User: The target is a phage XkdN-like protein from Clostridium.

Target sequence: MAIKIEDLLKNKGILDEKISEKTKELTIKSLKENGIGDGKIIIKSLDMDTIQSAIREAKGDMYKSSIIACYKGIIEPNLKDKKLHEGYGCKTNPHGIVNHFLDPSEVKAVSDEISALSGVGRDASEVIEEIKK

Starting minibinder: SRKERIAREAQQLNETIFLYDFQNPGKVSNDLGKEFLKIADFVDKSPDSQKSLDLLKSLAKKL

Predicted complex (target, then binder):
């Protein structure tokens, strides 16, 4: 039976959950040890359009790509808060807030977790290796 | 149709290379990443072109 409009309306809750973004809580050890909250942040999955935008904005720079991924993928604390940007002097470079509380190894680790949360069963390496054969 | 097949393959490969770059930090040199972004811009303008697919395949072989 073809899907009817009624089926979509009746099952909105299930469908909203199916396509919902994923979230995960991370504990950042250095932040916890320094008494900054419980060292906990909340990250979310990024869709393909956001991933492509982050890579394009980084202009091929892989560390900057990781910074942008953290900026876009961390939802708690809210890194988009303008008072936060003013307090850290990064109003003209909002992505810079990420470097103010995560060191390079933490940026990489958090970016990897965002990437893992965003990878939905695709193995890009496998596809690339098949083309190279 | 042939154009539809090419567009689908090019879109799929384009997305795969973006995902590869995202999932494998440090494996794509900055120069290769910039080359890919130029190819991605061309693909955006010519999505059903055999040239788009050929460029993407050629870049994938360098990864």
């Amino acid at each position: 039976m073809a899907i009817k409009i009624e089926d979509l309306l009746k099952n909105k809750g299930i469908l909203d959950e199916k396509i919902s973004e994923k979230t995960k809580e991370l504990t950042i050890k250095s932040l916890k040890e320094n008494g900054i909250g419980d060292g906990k942040i909340i990250i979310k999955s990024l869709d393909m359009d956001t991933i492509q935008s982050a890579i394009r904005e980084a202009k091929g720079d892989m560390y900057k790509s990781s910074i942008i991924a953290c900026y876009k993928g961390i939802i708690e604390p809210n890194l988009k808060d303008k008072k936060l940007h003013e307090g850290y002097g990064c109003k003209t470079n909002p992505h810079g807030i990420v470097n103010h509380f995560l060191d390079p190894s933490e940026v990489k680790a958090v970016s990897d977790e965002i990437s893992a949360l965003s990878g939905v069963g695709r193995d890009a390496s496998e596809v690339i290796e098949e083309i190279k054969k | 149709s042939r154009k539809e097949r090419i567009a689908r393959e090019a879109q799929q490969l384009n997305e795969t290379i973006f995902l590869y770059d995202f999932q494998n930090p440090g494996k794509v040199s900055n120069d290769l990443g910039k080359e890919f972004l130029k190819i991605a811009d061309f693909v955006d303008k010519s999505p059903d072109s055999q040239k788009s697919l050929d460029l993407l395949k050629s870049l994938a072989k360098k990864l």

None of these binders has been made or assayed, so every structure and binding effect is a prediction. What does the binder substitution G26M do in the first trial?

Advisor: Predicted affinity falls sharply with G26M. Binder G26 sits in a loop and only grazes target M62, and the variant cannot be placed reliably on the target. The loop may need glycine's flexibility or lack room for methionine. The starting design remains the current lead.

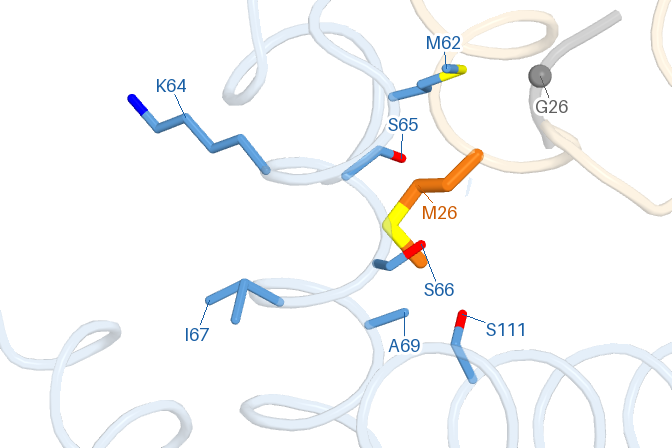
G26M overlaid on the earlier pose near target M62, S65 and S66, with the old residue gray, the new one orange and target residues blue. Here and below, any dashes link polar atoms that lie close in one sampled model; a bond that most other predictions lack is treated as absent in the text.

User: What about D21A+Q23R+K57I?

Advisor: This set comes out far ahead in the prediction and becomes the current lead. In helix 1, binder D21 rests against target I55, whereas A21 only brushes I55 and M62. Binder R23 packs against target A116 and G121, where Q23 makes only glancing contacts. Position 57, in helix 3, stays marginal to target I131. Binder V28 and N30 also gain contact with target M62 and D61, respectively. Removing a charge from a nonpolar surface and extending the reach of position 23 could both help, but their effects cannot be separated.

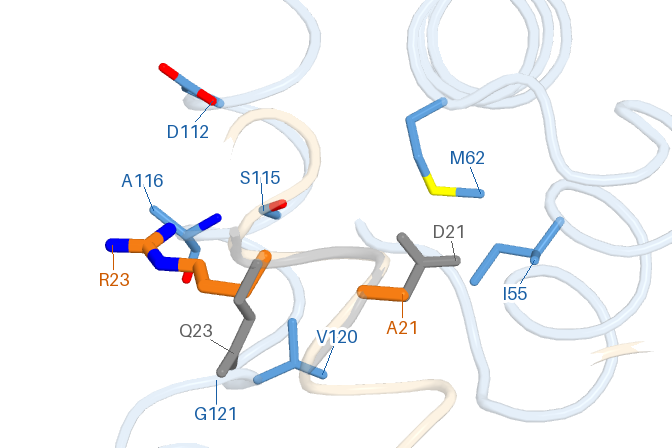
Q23R and D21A with target I55, M62, A116 and G121.

User: How does L13I+E15I+F18R fare on that background?

Advisor: It is strongly disfavored by the calculation. In the current lead, these helix 1 residues all meet the target: L13 at I131, E15 at M48, and F18 at Q52, I55 and R56. The variant has no dependable pose. An arginine beside target R56 could be repelled, though any of the substitutions may contribute.

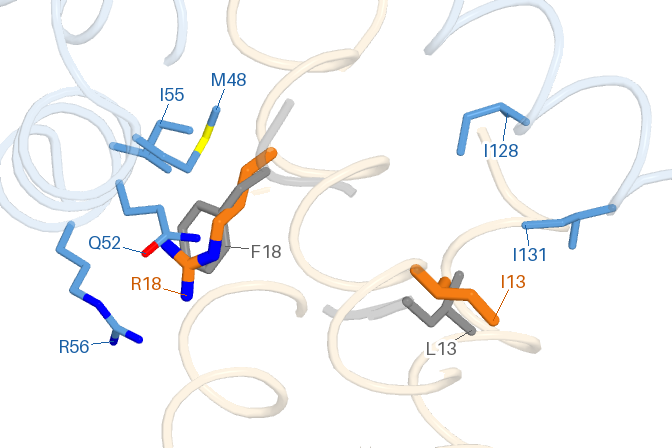
F18R and L13I with target Q52, I55, R56 and I131.

User: And F22A+R23H+K61R?

Advisor: Predicted affinity decreases greatly. Binder F22, in helix 1, nestles among target L46, I51, A69, S115 and V120, while alanine offers only a backbone hydrogen bond to S115. Binder H23 keeps target G121, loses A116 and hydrogen bonds to the V120 backbone. Position 61, in helix 3, touches target I131 either way. Emptying a largely hydrophobic pocket is the likeliest cause, although F22A is not isolated.

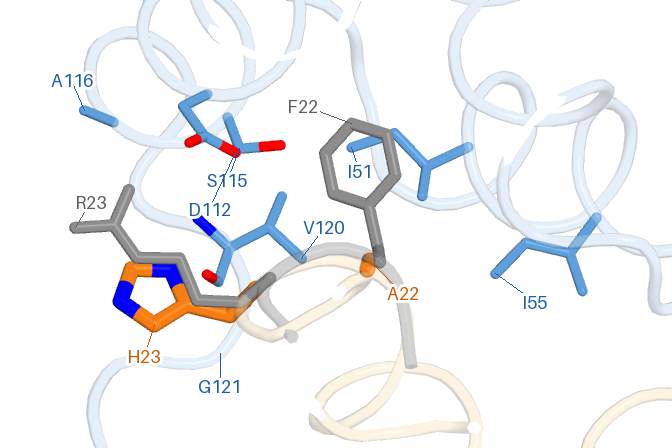
F22A and R23H with target I51, S115, V120 and G121.

User: What happens with F18Y alone?

Advisor: Predicted affinity is essentially unchanged. Tyrosine preserves the ring's packing against target Q52, I55 and R56 and adds a hydrogen bond to R56, while binder L19 picks up target I51. The new bond may merely repay the cost of taking the hydroxyl out of water. The current lead keeps F18.

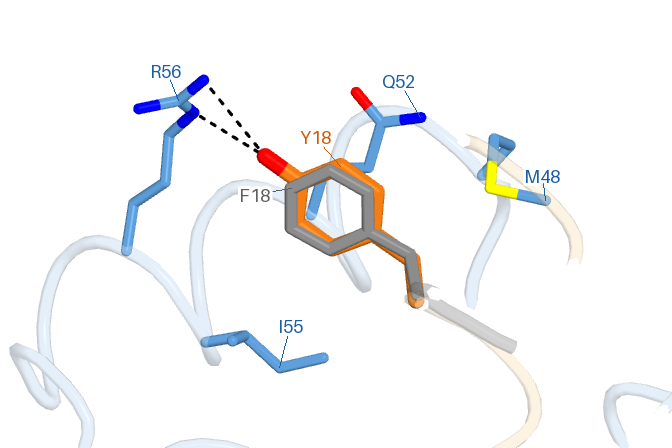
F18Y with target Q52, I55 and R56.

User: And F18M at the same position?

Advisor: F18M is predicted to weaken binding substantially. Methionine still reaches target Q52 and I55 but loses R56. Binder N30 also loses its hydrogen bond to the target M62 backbone, although binder R23 and P25 gain packing. Since tyrosine is tolerated, a flat aromatic ring against the target arginine seems to matter beyond hydrophobicity alone.

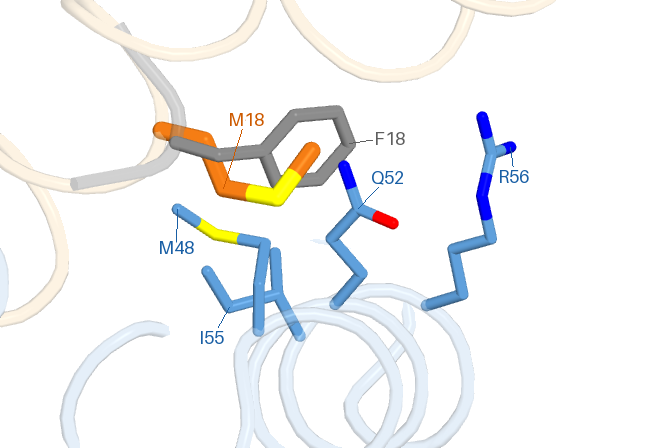
F18M with target Q52, I55 and R56.

User: What does T16Y+F18S+N30Y do?

Advisor: It comes out far behind in the prediction. In helix 1, binder Y16 keeps target A124 and V127 but loses I128, and S18 trades the ring's packing for a hydrogen bond to target Q52. In helix 2, Y30 lies against target G60 and D61 without the asparagine's bond to the M62 backbone. Losing the ring fits the F18M result, but the other substitutions may add to the cost.

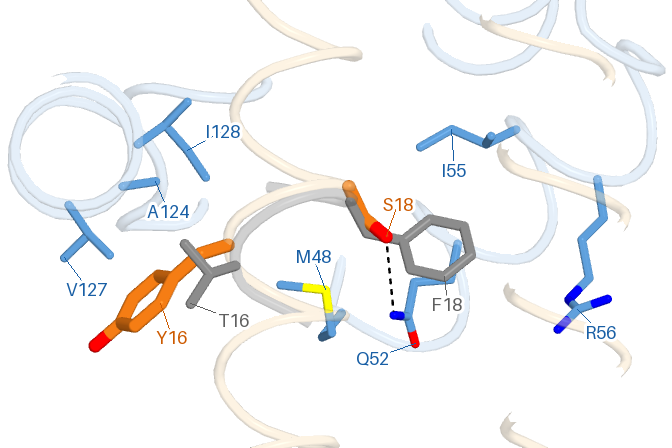
T16Y and F18S with target Q52, R56, A124, V127 and I128.

User: How about L37K?

Advisor: Predicted affinity falls steeply. Binder L37, in helix 2, leans on target R56 and K59, and with lysine no convincing bound arrangement emerges. Leucine can cover the hydrocarbon stems of those basic side chains, whereas lysine probably brings a repelling positive charge.

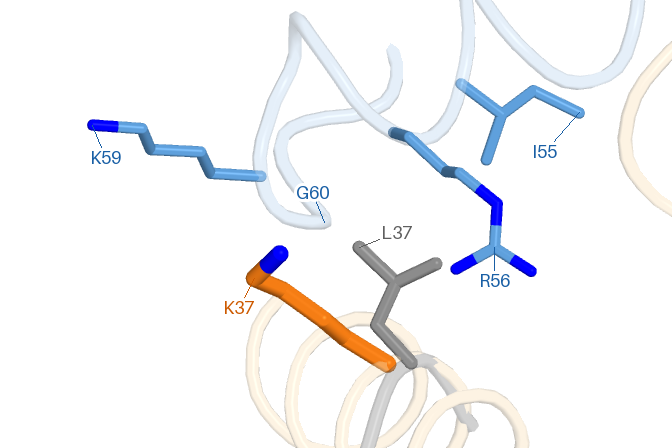
L37K overlaid on the earlier pose beside target R56 and K59.

User: What is the result for L19Q+F22S+D41N?

Advisor: The calculation heavily disfavors it. In the current lead, binder L19 contacts target M48 and V120, F22 fills its pocket, and D41 in helix 2 forms a salt bridge with target R56. The variant's placement is too uncertain to describe new contacts. It plausibly suffers both from making nonpolar anchors polar and from neutralizing the aspartate.

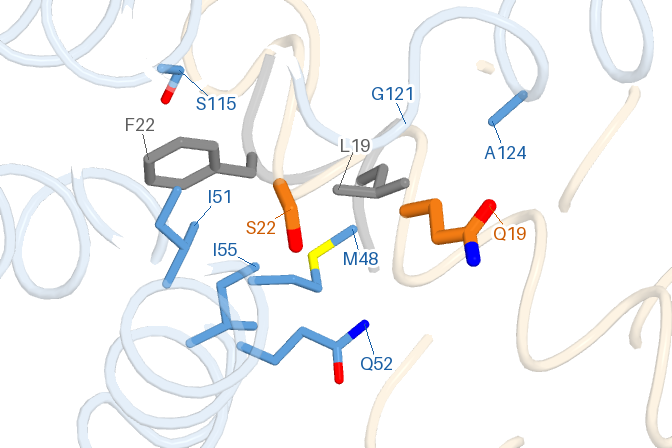
F22S and L19Q with target M48, I51 and S115.

User: And D44F?

Advisor: D44F is predicted to weaken binding. Binder D44, in helix 2, also forms a salt bridge with target R56, while phenylalanine finds no lasting partner. Binder P25 gains contact with target M62, but that apparently does not make up for the lost charge pair.

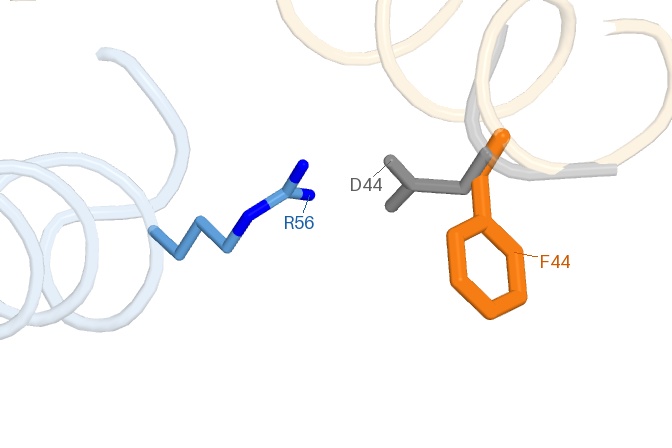
D44F with target R56.

User: What comes of F18N+V28F+D44S?

Advisor: There is a large decrease in predicted affinity. Binder N18 retains only target I55, S44 gives up the salt bridge to target R56, and loop residue 28 touches target M62 as before. Binder N24 and N30 lose their hydrogen bonds to the target too. Given the single substitutions at 18 and 44, a poorer hold on target R56 is a reasonable explanation.

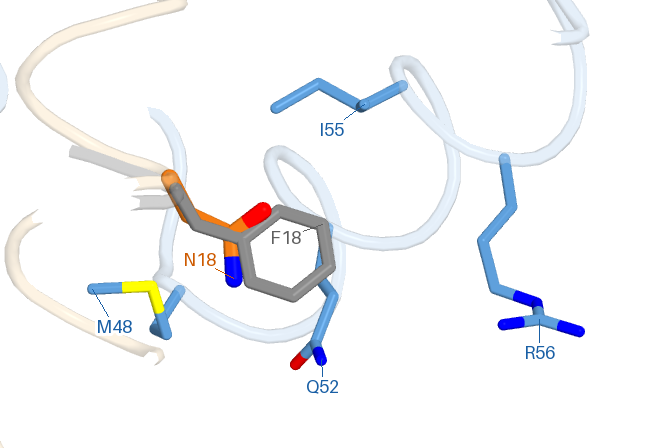
F18N with target Q52, I55 and R56.

User: How does F18Y+F22Y+L63D compare?

Advisor: It lands far behind the current lead in the prediction, with no trustworthy pose. Binder L63, at the chain's end, normally packs against target I128 and makes a backbone hydrogen bond to K132. F18Y alone is neutral, so suspicion falls on a hydroxyl in the pocket around binder F22, a charge beside target I128, or both.

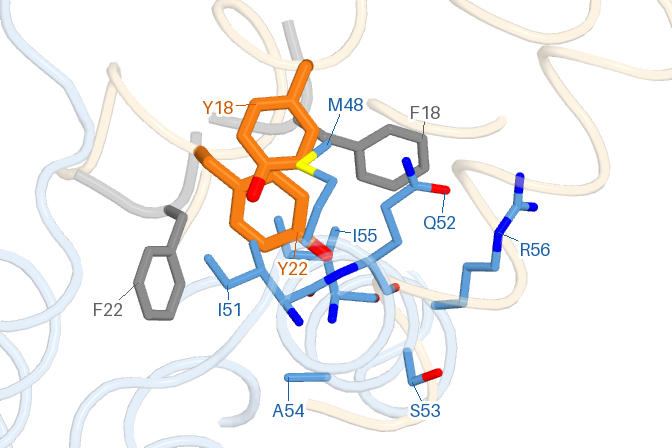
F22Y and F18Y overlaid on the earlier pose near target I51, Q52, I55 and R56.

User: What about G33A?

Advisor: Predicted affinity rises, and G33A joins D21A+Q23R+K57I in the current lead. Binder G33, in helix 2, hardly reaches target G60 and M62, while alanine packs against both. Binder P25 gains contact with target M62, and binder N30 and K34 with target G60. The methyl group probably fills a small gap, and alanine may also steady the helix.

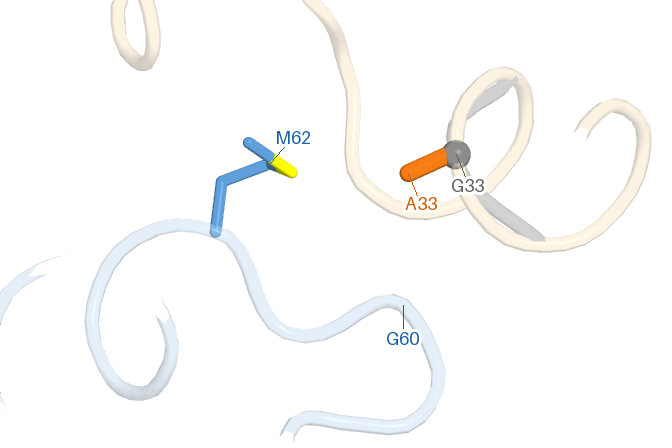
G33A with target G60 and M62.

User: What does R23K do from there?

Advisor: The prediction stays about level, so R23 is kept. Arginine packs against target S115, A116 and G121, whereas lysine only skims S115, G119 and V120. The thinner contact does not explain the tie; perhaps either long, positive side chain suffices.

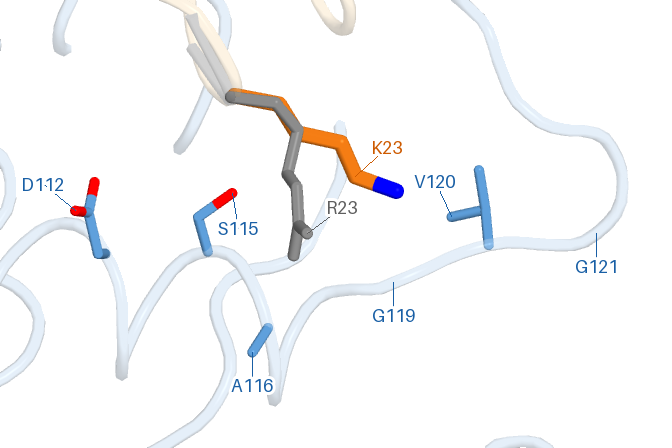
R23K with target S115, A116, G119, V120 and G121.

User: And V28I?

Advisor: V28I makes no appreciable difference to predicted affinity. In the current lead, binder V28 just grazes target M62, and the larger isoleucine packs against it. That may add little because binder P25 and A33 already cover this methionine. Valine stays.

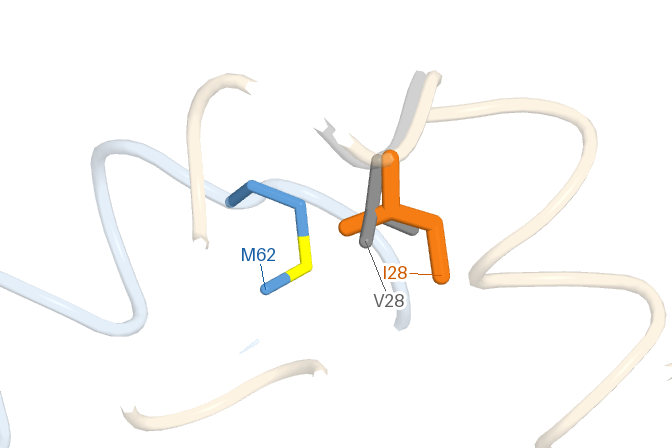
V28I with target M62.

User: How does K61R do by itself?

Advisor: It roughly ties in the calculation and is not carried forward. Binder K61 lies at the fringe of target I131 and K132, and arginine adds a hydrogen bond to the I131 backbone. Water probably competes for such a peripheral bond. The tie also suggests that the loss with F22A+R23H+K61R comes from its other substitutions.

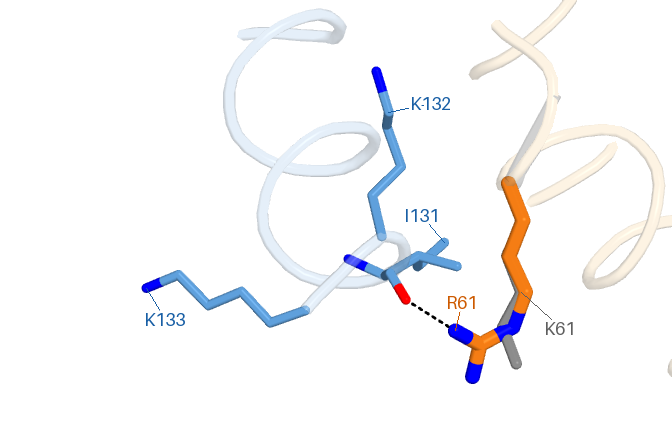
K61R with target I131, K132 and K133.

User: What about L63E?

Advisor: Predicted affinity decreases sharply. Leucine's packing against target I128 disappears, and glutamate makes only slight contact with target K132. Binder L19 also loses target V120. Even at the end of the chain, nonpolar packing appears to be worth more than a possible charge pair.

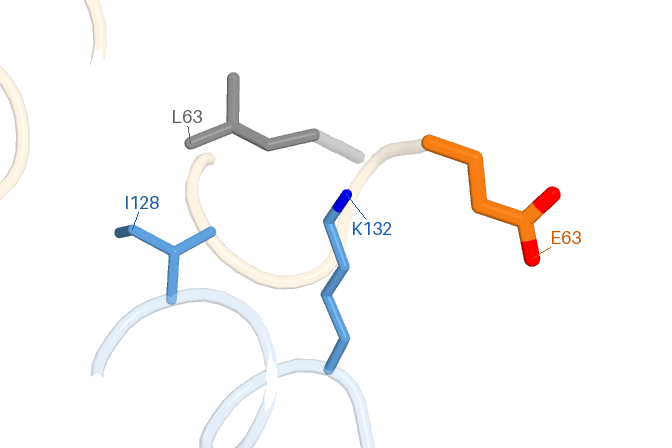
L63E with target I128 and K132.

User: And Y20W+F22E+K61L?

Advisor: This combination is predicted to weaken binding greatly. In the current lead, binder Y20 in helix 1 covers target A124, S125 and I128, F22 sits against target L46, I51 and S115, and K61 is peripheral. No reliable complex emerges for the variant. Burying glutamate in a hydrophobic pocket is the chief suspect, leaving the effects of Y20W and K61L unknown.

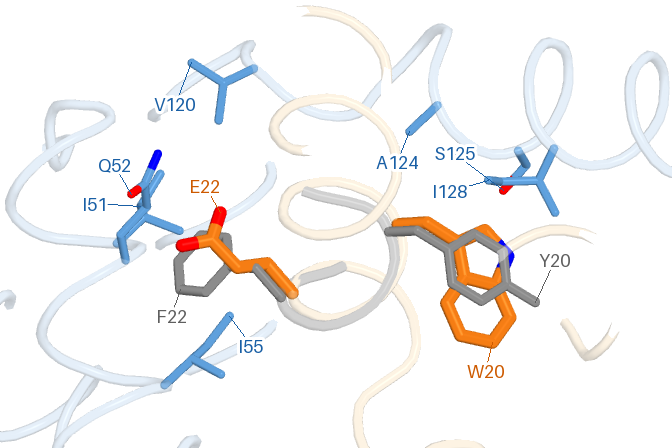
F22E and Y20W overlaid on the earlier pose near target I51, A124, S125 and I128.

User: What happens with F18Y+A33V+A60D?

Advisor: It is disfavored by a wide margin in the calculation. Binder Y18 keeps the ring's contacts and again hydrogen bonds to target R56, and V33 still meets target G60 and M62. In helix 3, however, D60 loses alanine's packing against target I131. Binder L13 also loses I131, and T16 loses target A124 and V127. The aspartate may dislodge this nonpolar target helix, though crowding by valine cannot be excluded.

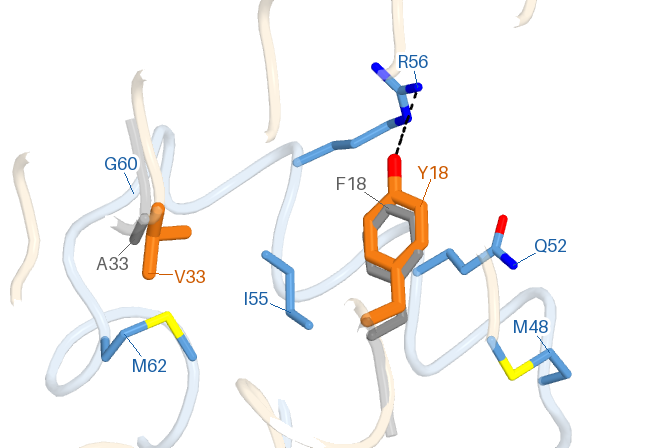
F18Y and A33V with target Q52, I55, R56, G60 and M62.

User: Which design is best overall?

Advisor: The design carrying D21A+Q23R+G33A+K57I, which has a confidently modelled interface and far higher predicted affinity than the start.

Final sequence: SRKERIAREAQQLNETIFLYAFRNPGKVSNDLAKEFLKIADFVDKSPDSQKSLDLLISLAKKL

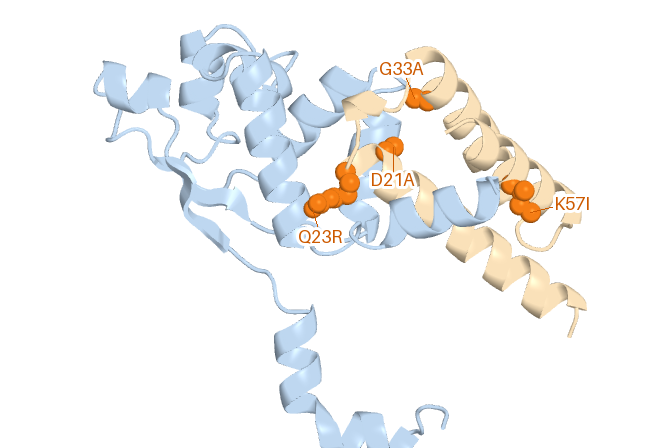
The final complex, with the target pale blue, the binder pale orange and side chains that differ from the start as orange spheres.

User: What does this target want from a binder?

Advisor: The predictions favor a nonpolar face on helix 1. That means phenylalanine or tyrosine at binder position 18, against target Q52, I55 and R56. It probably also means L19 against target M48 and F22 in the pocket by target L46 and I51, though neither is varied alone. Around target R56, the calculation prefers leucine at binder 37 and aspartate at 44, with binder D41 adding a salt bridge.

The target helix from A124 to I131 appears to want uncharged packing from binder L13, T16, Y20, A60 and L63, with the clearest evidence for L63. Alanine at binder 33 fits against target G60 and M62. Binder A21, R23 and I57 are favored as a group, and lysine does about as well at 23.

The predictions argue against shrinking the aromatic anchors, putting charges on nonpolar patches, placing positive residues beside target R56, and adding bulk at binder G26. Extra hydrogen bonds or packing at the rim bring little predicted gain.